Substitutions in a nanobody modelled against the chaperone TorD

A helical glutamate, surrounded by aromatic and aliphatic side chains, marked the nanobody's site on the molecular chaperone TorD from Planctomycetota (the sequence may represent one domain). All structures and binding changes reported here were computed, not measured in the laboratory.

Target sequence: MQETLNKVCQRADSYKFMSECYYLPDEELIQKVADIAQTNQFFAELCNCILSGFELESLKIDYTQLFVGPFKLLAPPYGSVYFEDGRIMGESTIDVRNWYEKEGLDVIIKDAPDHIAMELEFMYYLIAKQTQATNEGNLQDIQLYQQKQKSFLYVHLARWLPKFAEKVQKNAQTEFYKKLARLTEIFVQKDLDAYASLDTQQWG

Starting nanobody: QVQLQESGGGLVQAGGSLRLSCAASGSVSSGVPMGWYRQAPGKQREFVAISLRLFKSYAGSVKGRFTISRDNAKNTVYLQMNSLEPEDTAVYYCNVVQGDLSYWGQGTQVTVSA

The predicted pose of the binder on its target:
């Protein structure tokens, strides 16, 4: 139980951290990257990307040209783009919104619900609900939230992430975003693969 | 170590409003999930509202009447409680989750008289 809970919490923290990395960079993010790279070997290589004072300015420029615009987005951070041939606000966007609504979640920011930062934080939320169920001894809810995590990864996040990560790695100007995209893809795929072997036995 | 300080509780007549505040201090990361739970006498502590970085959520019994908001720069979460009913009478607890630890405040009493 203790080992399982600690591993679940570390997994949740990883999704939260990755979500923070896909939003406008600031000094606080730079410090978080440095801190987590010291305590989490999986993210250690991001630390080498954080150098002198030019690093934040370079990250902001790269973030903007990759994910925001105002002109051509080089790696649009929305799932529908990679399902529906470059179209933002497609049918997959509506399905992701429905996932959030079924959990009783309201979106705080004004952006499309299938933005990578939102989908990553949604995984954090589902893992936190699993942790809550574990602390309450509610075996049905543990399995329910594990099922929800697997299904959301399979239908949405893990399905479009490889194409997104490819675009980021091809077009990023900074090593930070190249490595971040690769690490995000690796993490999410490993997470889905772990669920596939376990959930097949439980879901029948 | 995270320390939580709730404020804003009190006595109010049905239909009235209160605003609760919770300031987190100590070794707390900005943007951590912060929320509110409540416990009425003889009942288990129940979820009221939570604010994540990009999402918020409410218990069904308070949705539409209560509004959670936060100031990330101050690590402070607020709960605006409108259209209060006697059934809302409880001790309201602030909650912060950081890592594998859950931190709780001492609570603030809200009493709604008929």

Residues were numbered sequentially along each chain, not by an antibody scheme. In the starting model, the nanobody's CDR2 lay against that glutamate, Glu121, and the target loop from Gly104 to Ile109, while CDR1 and CDR3 touched helices. Each design was made from, and compared with, the best so far, termed the incumbent.

1. The first design carried L52D in CDR2, where leucine had rested against the target's Glu121, Tyr124 and Tyr125. It was strongly disfavored by the calculation and was dropped. No reliable binding arrangement emerged, so new contacts could not be assigned. Placing a carboxylate beside Glu121, while stripping nonpolar cover from the tyrosines, was probably costly.

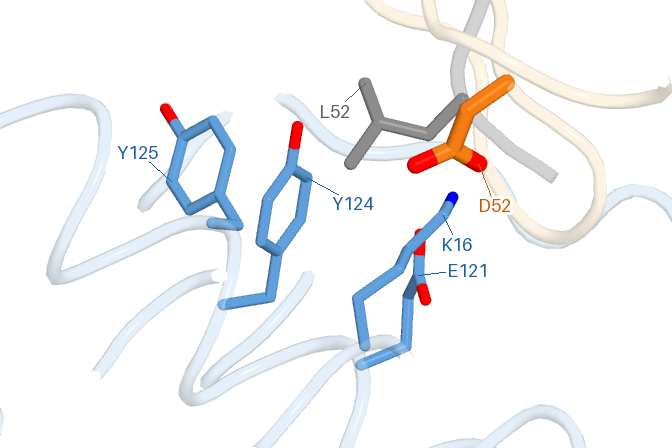
L52D near target Lys16, Glu121, Tyr124 and Tyr125, with the old side chain gray, the new one orange and target residues blue. Only one of the repeated predictions is pictured each time, with dashes for its possible hydrogen bonds; the text goes by what most predictions agree on, which may be fewer bonds.

2. V97I lengthened a CDR3 valine that had made no consistent contact with the target. The modelled interface improved, and this design became the incumbent. Ile97 reached the target's Ala128, Thr131 and Gln132, suggesting that the added carbon bridged a gap to this helix. The nanobody's framework Tyr37 also gained a hydrogen bond to Gln132, and its Ser57 met target Leu105.

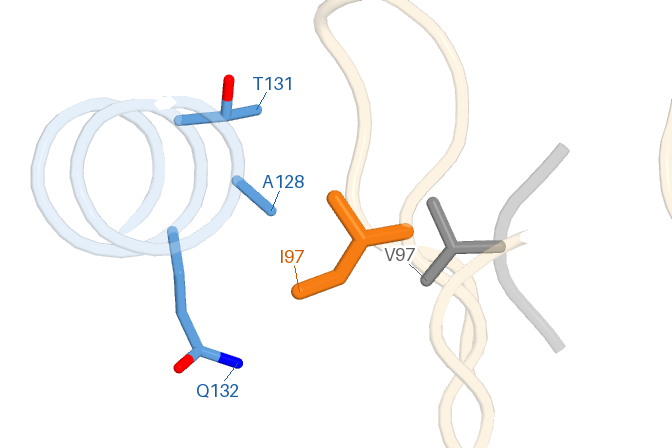
V97I with target Ala128, Thr131 and Gln132.

3. L54R replaced a CDR2 leucine that had contacted the target's Ile109, Ala117, Met118 and Glu121, with its backbone bonded to Ile108 and Glu121. The design scored below the incumbent and was not kept. Arg54 preserved the backbone bonds and hydrogen-bonded to target Tyr23, but lost Ala117 and Met118. The neighboring Arg53 traded its salt bridge with Glu121 for others with target Glu20 and Glu28, approaching the like-charged Lys32. These polar gains apparently did not repay the lost nonpolar fit.

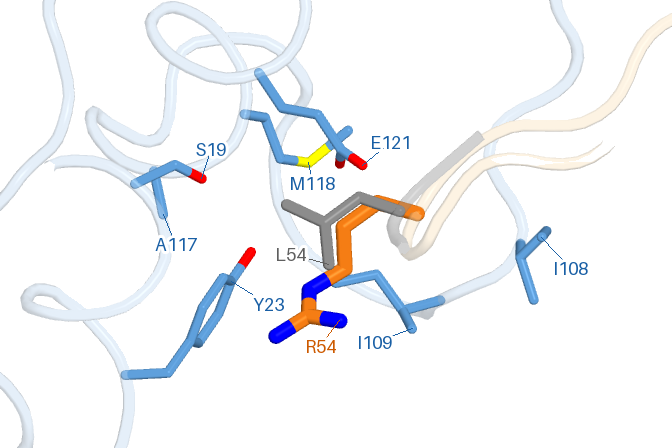
L54R with target Tyr23, Ile109, Ala117, Met118 and Glu121.

4. F55T removed a CDR2 ring that had nestled among the target's Tyr100, Leu105, Val107, Met118, Glu121 and Phe122. Binding was predicted to weaken greatly, and the incumbent stood. Thr55 touched Asp106 and Val107 and hydrogen-bonded to Glu121, but was probably too small and polar to fill this largely hydrophobic pocket. The nanobody's Arg53 also lost its bonds to the Ser19 and Glu121 side chains.

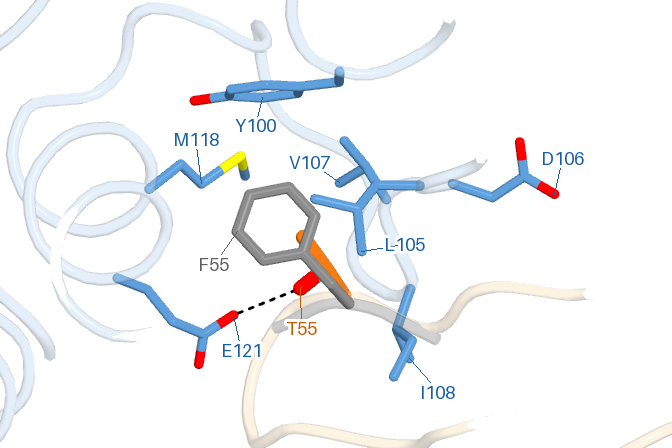
F55T with target Tyr100, Leu105, Val107, Met118 and Glu121.

5. R53I exchanged the CDR2 arginine that had formed a salt bridge with target Glu121, hydrogen-bonded to Ser19 and lain against Glu20. This design underperformed in silico and was set aside. Ile53 contacted Glu20 and Tyr23 and retained the backbone bond to Glu121. Its side chain could offer neither charge nor hydrogen bonds, a likely handicap on this acidic surface.

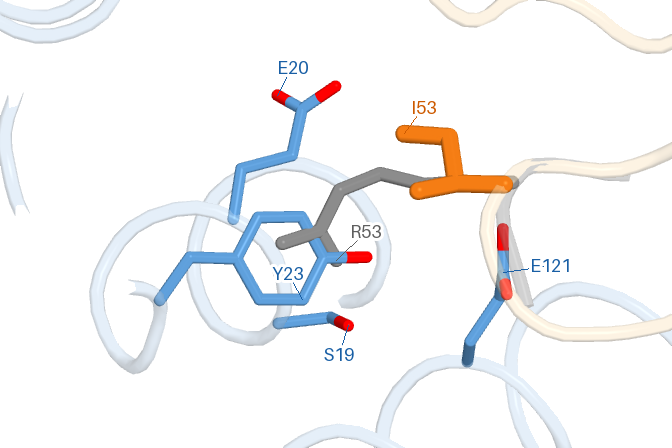
R53I with target Ser19, Glu20, Tyr23 and Glu121.

6. S30K and P33V in CDR1 were combined with S57Y in CDR2. Ser30 had hydrogen-bonded to the target's Lys16, Glu28 and Lys32, Pro33 had touched Tyr124, and Ser57 had bonded to the Gly104 backbone beside Leu105. The modelled interface deteriorated sharply, and none was retained. Lys30 formed a salt bridge with target Asp26 but gave up Lys16 and Lys32, Val33 still touched Tyr124, and Tyr57 lay against Gly104 and Leu105 without the hydrogen bond. The bonds from nanobody Arg53 to the Glu121 side chain and from Tyr37 to Gln132 also disappeared. No single substitution could be blamed.

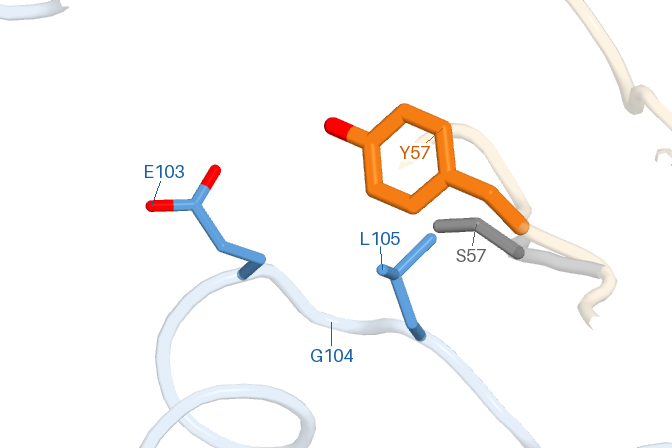
S57Y with target Glu103, Gly104 and Leu105.

7. I97G deleted the CDR3 side chain that had met the target's Ala128, Thr131 and Gln132. The calculation disfavored it, so isoleucine stayed. Gly97 made no lasting contact, and the nanobody's Tyr37 lost its bond to Gln132. Together with the valine comparison, this suggested that the position needed enough length to reach the helix.

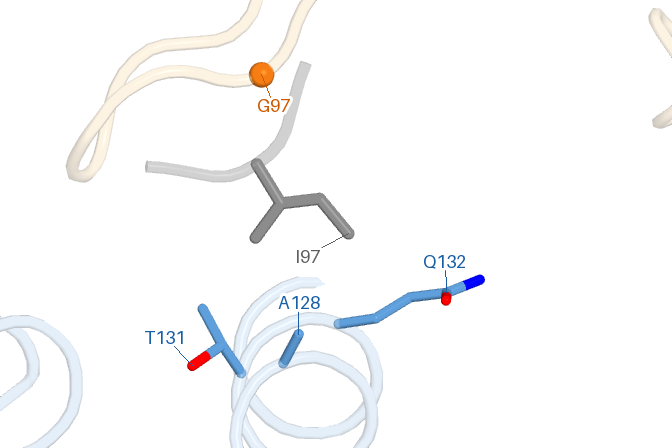
I97G with target Ala128, Thr131 and Gln132.

8. Y58L altered a CDR2 tyrosine that had only grazed the target's Gly104 and Asp106. The design outperformed the incumbent in silico and replaced it. Leu58 merely brushed Gly104, and the contacts did not explain the gain.

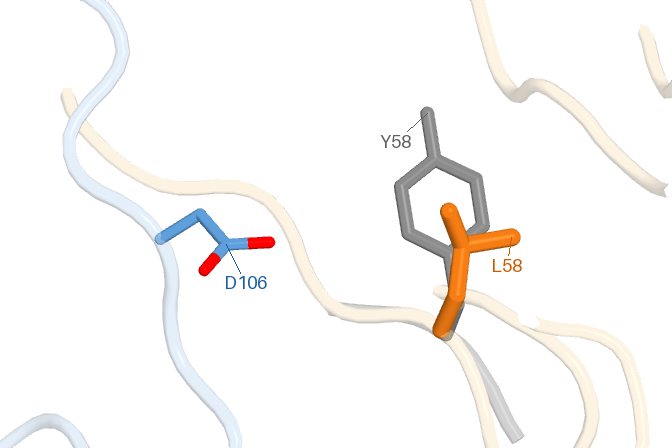
Y58L with target Asp106.

9. L54T put a short, polar side chain in place of the CDR2 leucine adjoining the target's Ile109, Ala117, Met118 and Glu121. It scored far below the incumbent and was discarded. Thr54 kept the backbone bonds, touched Tyr23 and added a hydrogen bond to Glu121, while the nanobody's Arg53 lost Ser19 and Glu20. Like arginine before it, threonine missed Ala117 and Met118, which pointed to those nonpolar contacts as leucine's advantage.

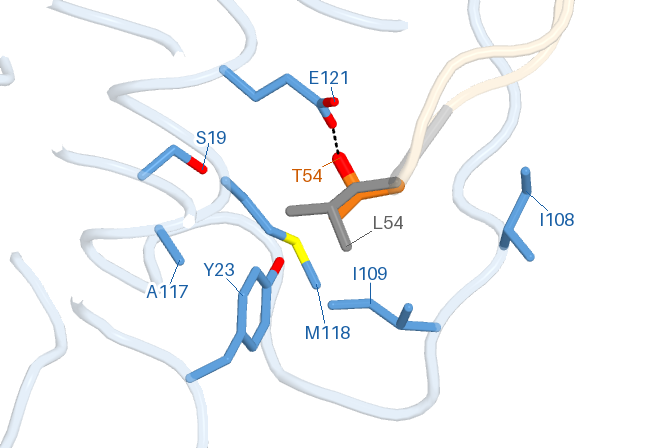
L54T with target Tyr23, Ile109, Ala117, Met118 and Glu121.

10. K56Q in CDR2 was tested with D100S and L101K in CDR3. Lys56 had paired backbones with target Asp106 and touched Ile108, Asp100 had bonded through its backbone to Asn135, and Leu101 had skimmed Thr131 and Asn135. The combination was predicted to strengthen binding, and all three were carried into the new incumbent. Each new residue reproduced its predecessor's contacts, and the nanobody's Leu54 additionally reached Tyr23. The contacts offered no clear explanation, and credit could not be divided among the substitutions.

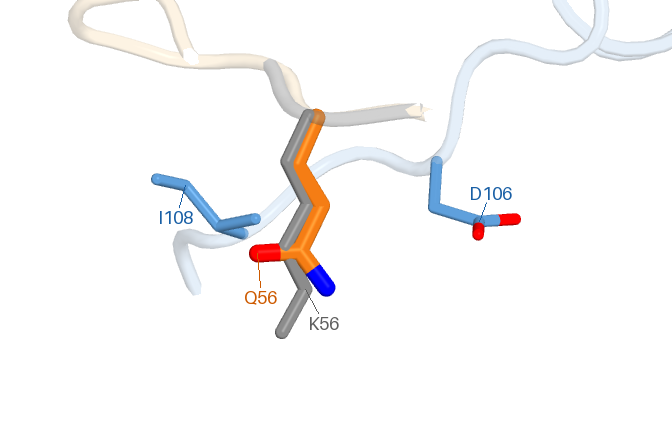
K56Q with target Asp106 and Ile108.

11. L52K, R53W and S57M changed CDR2 together. Leu52 had covered the target's Glu121, Tyr124 and Tyr125, Arg53 had engaged Ser19, Glu20 and Glu121, and Ser57 had met Gly104 and Leu105. The calculation heavily disfavored the design, leaving the incumbent in place. The nanobody could not be positioned with any certainty. Losing nonpolar packing, a salt bridge and side-chain hydrogen bonds at once was a plausible cause, though the effects were inseparable.

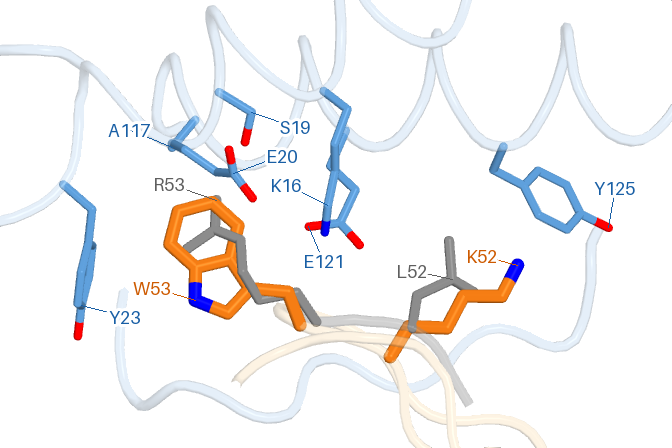
R53W and L52K with target Ser19, Glu20, Glu121 and Tyr125.

12. F55W enlarged the CDR2 ring held in the pocket formed by the target's Tyr100, Leu105, Val107, Met118, Glu121 and Phe122. The design underperformed by a wide margin in silico, and phenylalanine remained. Trp55 kept most of these neighbors but lost Tyr100, and the salt bridge from nanobody Arg53 to Glu121 broke. Both losses had also accompanied threonine, suggesting that the pocket required a particular size and shape.

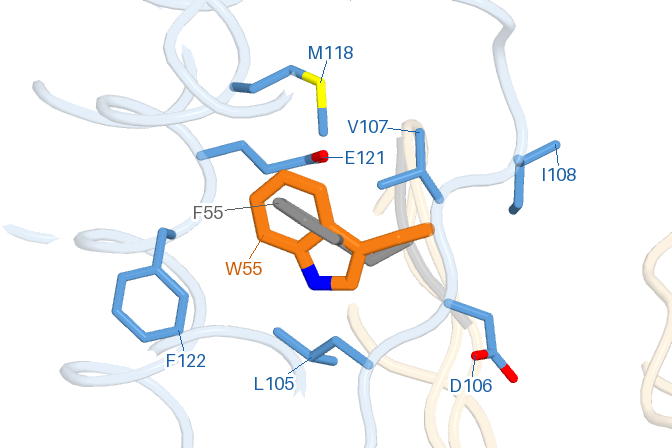
F55W with target Leu105, Val107, Met118, Glu121 and Phe122.

13. V32F in CDR1, L58D in CDR2 and S102D in CDR3 came together. Val32 had lightly touched the target's Lys16 and Tyr124, Leu58 had brushed Gly104, and Ser102 had hydrogen-bonded to Gln132 and Asn135. The modelled interface deteriorated, and the set was rejected. Phe32 remained peripheral, while Asp58 gained a backbone bond to Gly104 as the nanobody's Ser57 lost its own. Asp102 bonded to Asn135 but lost Gln132 and sat near target Glu136, so charge repulsion may have contributed.

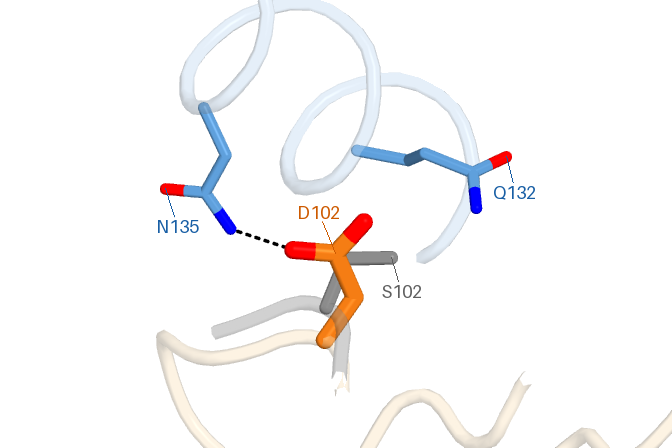
S102D with target Gln132 and Asn135.

14. S29R, L52I and S102K spanned CDR1, CDR2 and CDR3, respectively. Ser29 had grazed target Lys16, Leu52 had contacted Glu121, Tyr124 and Tyr125, and Ser102 had bonded to Gln132 and Asn135. A large loss of binding was predicted, and the incumbent was kept. Arg29 found no stable partner, Ile52 retained only Glu121, and Lys102 made just a glancing contact with Gln132. Isoleucine's branching near the backbone may have kept it from the tyrosines, but the lost CDR3 bonds could have mattered as much.

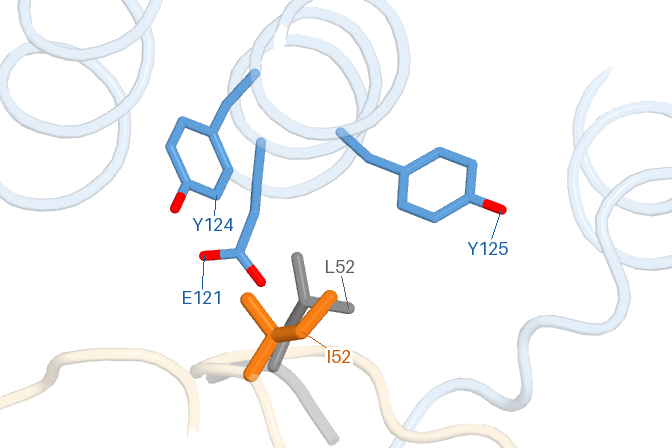
L52I with target Glu121, Tyr124 and Tyr125.

15. S102T added a methyl group to the CDR3 serine bonded to the target's Gln132 and Asn135. The design scored about level with the incumbent and did not displace it. Thr102 hydrogen-bonded to Asn135 through both side chain and backbone, while it and the nanobody's Asn95 lost Gln132. The new bond may have offset those losses.

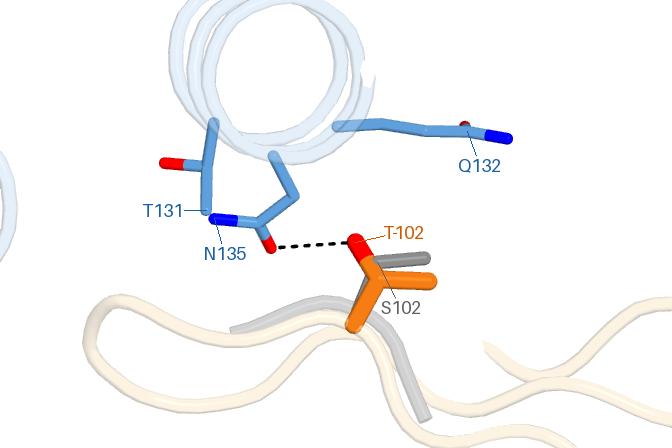
S102T with target Thr131, Gln132 and Asn135.

Design 10 was the best overall, carrying K56Q, Y58L, V97I, D100S and L101K. It scored far above the starting nanobody, and its interface was modelled with confidence.

Final nanobody: QVQLQESGGGLVQAGGSLRLSCAASGSVSSGVPMGWYRQAPGKQREFVAISLRLFQSLAGSVKGRFTISRDNAKNTVYLQMNSLEPEDTAVYYCNVIQGSKSYWGQGTQVTVSA

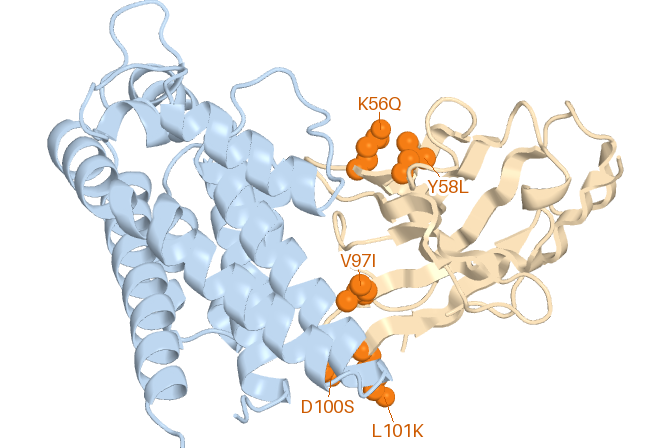
The final complex, with the target pale blue, the nanobody pale orange and side chains that differ from the start as orange spheres.

The predictions favored a binder anchored by CDR2 around target Glu121. They preferred Leu52 against Tyr124 and Tyr125, Arg53 bonded to Glu121 and Ser19, Leu54 against Ala117 and Met118, and Phe55 in the pocket lined by Tyr100 and Phe122. Backbone bonds from binder positions 54 and 56 ran to the target loop at Ile108 and Asp106. In CDR3, the predictions favored isoleucine at 97 to reach the Ala128 to Gln132 stretch of helix, and accepted serine or threonine at 102 beside Asn135. Leucine was preferred to tyrosine at 58 for unclear reasons, while Gln56, Ser100 and Lys101 were supported only as a group.

The calculations argued against aspartate at 52, a nonpolar replacement for Arg53, polar or charged residues at 54, a much smaller or larger side chain at 55, and glycine at 97. Replacing Ser30 or Ser57, or placing a charge at 102, was disfavored only in combinations. Within CDR2, new hydrogen bonds did not compensate for lost hydrophobic fit.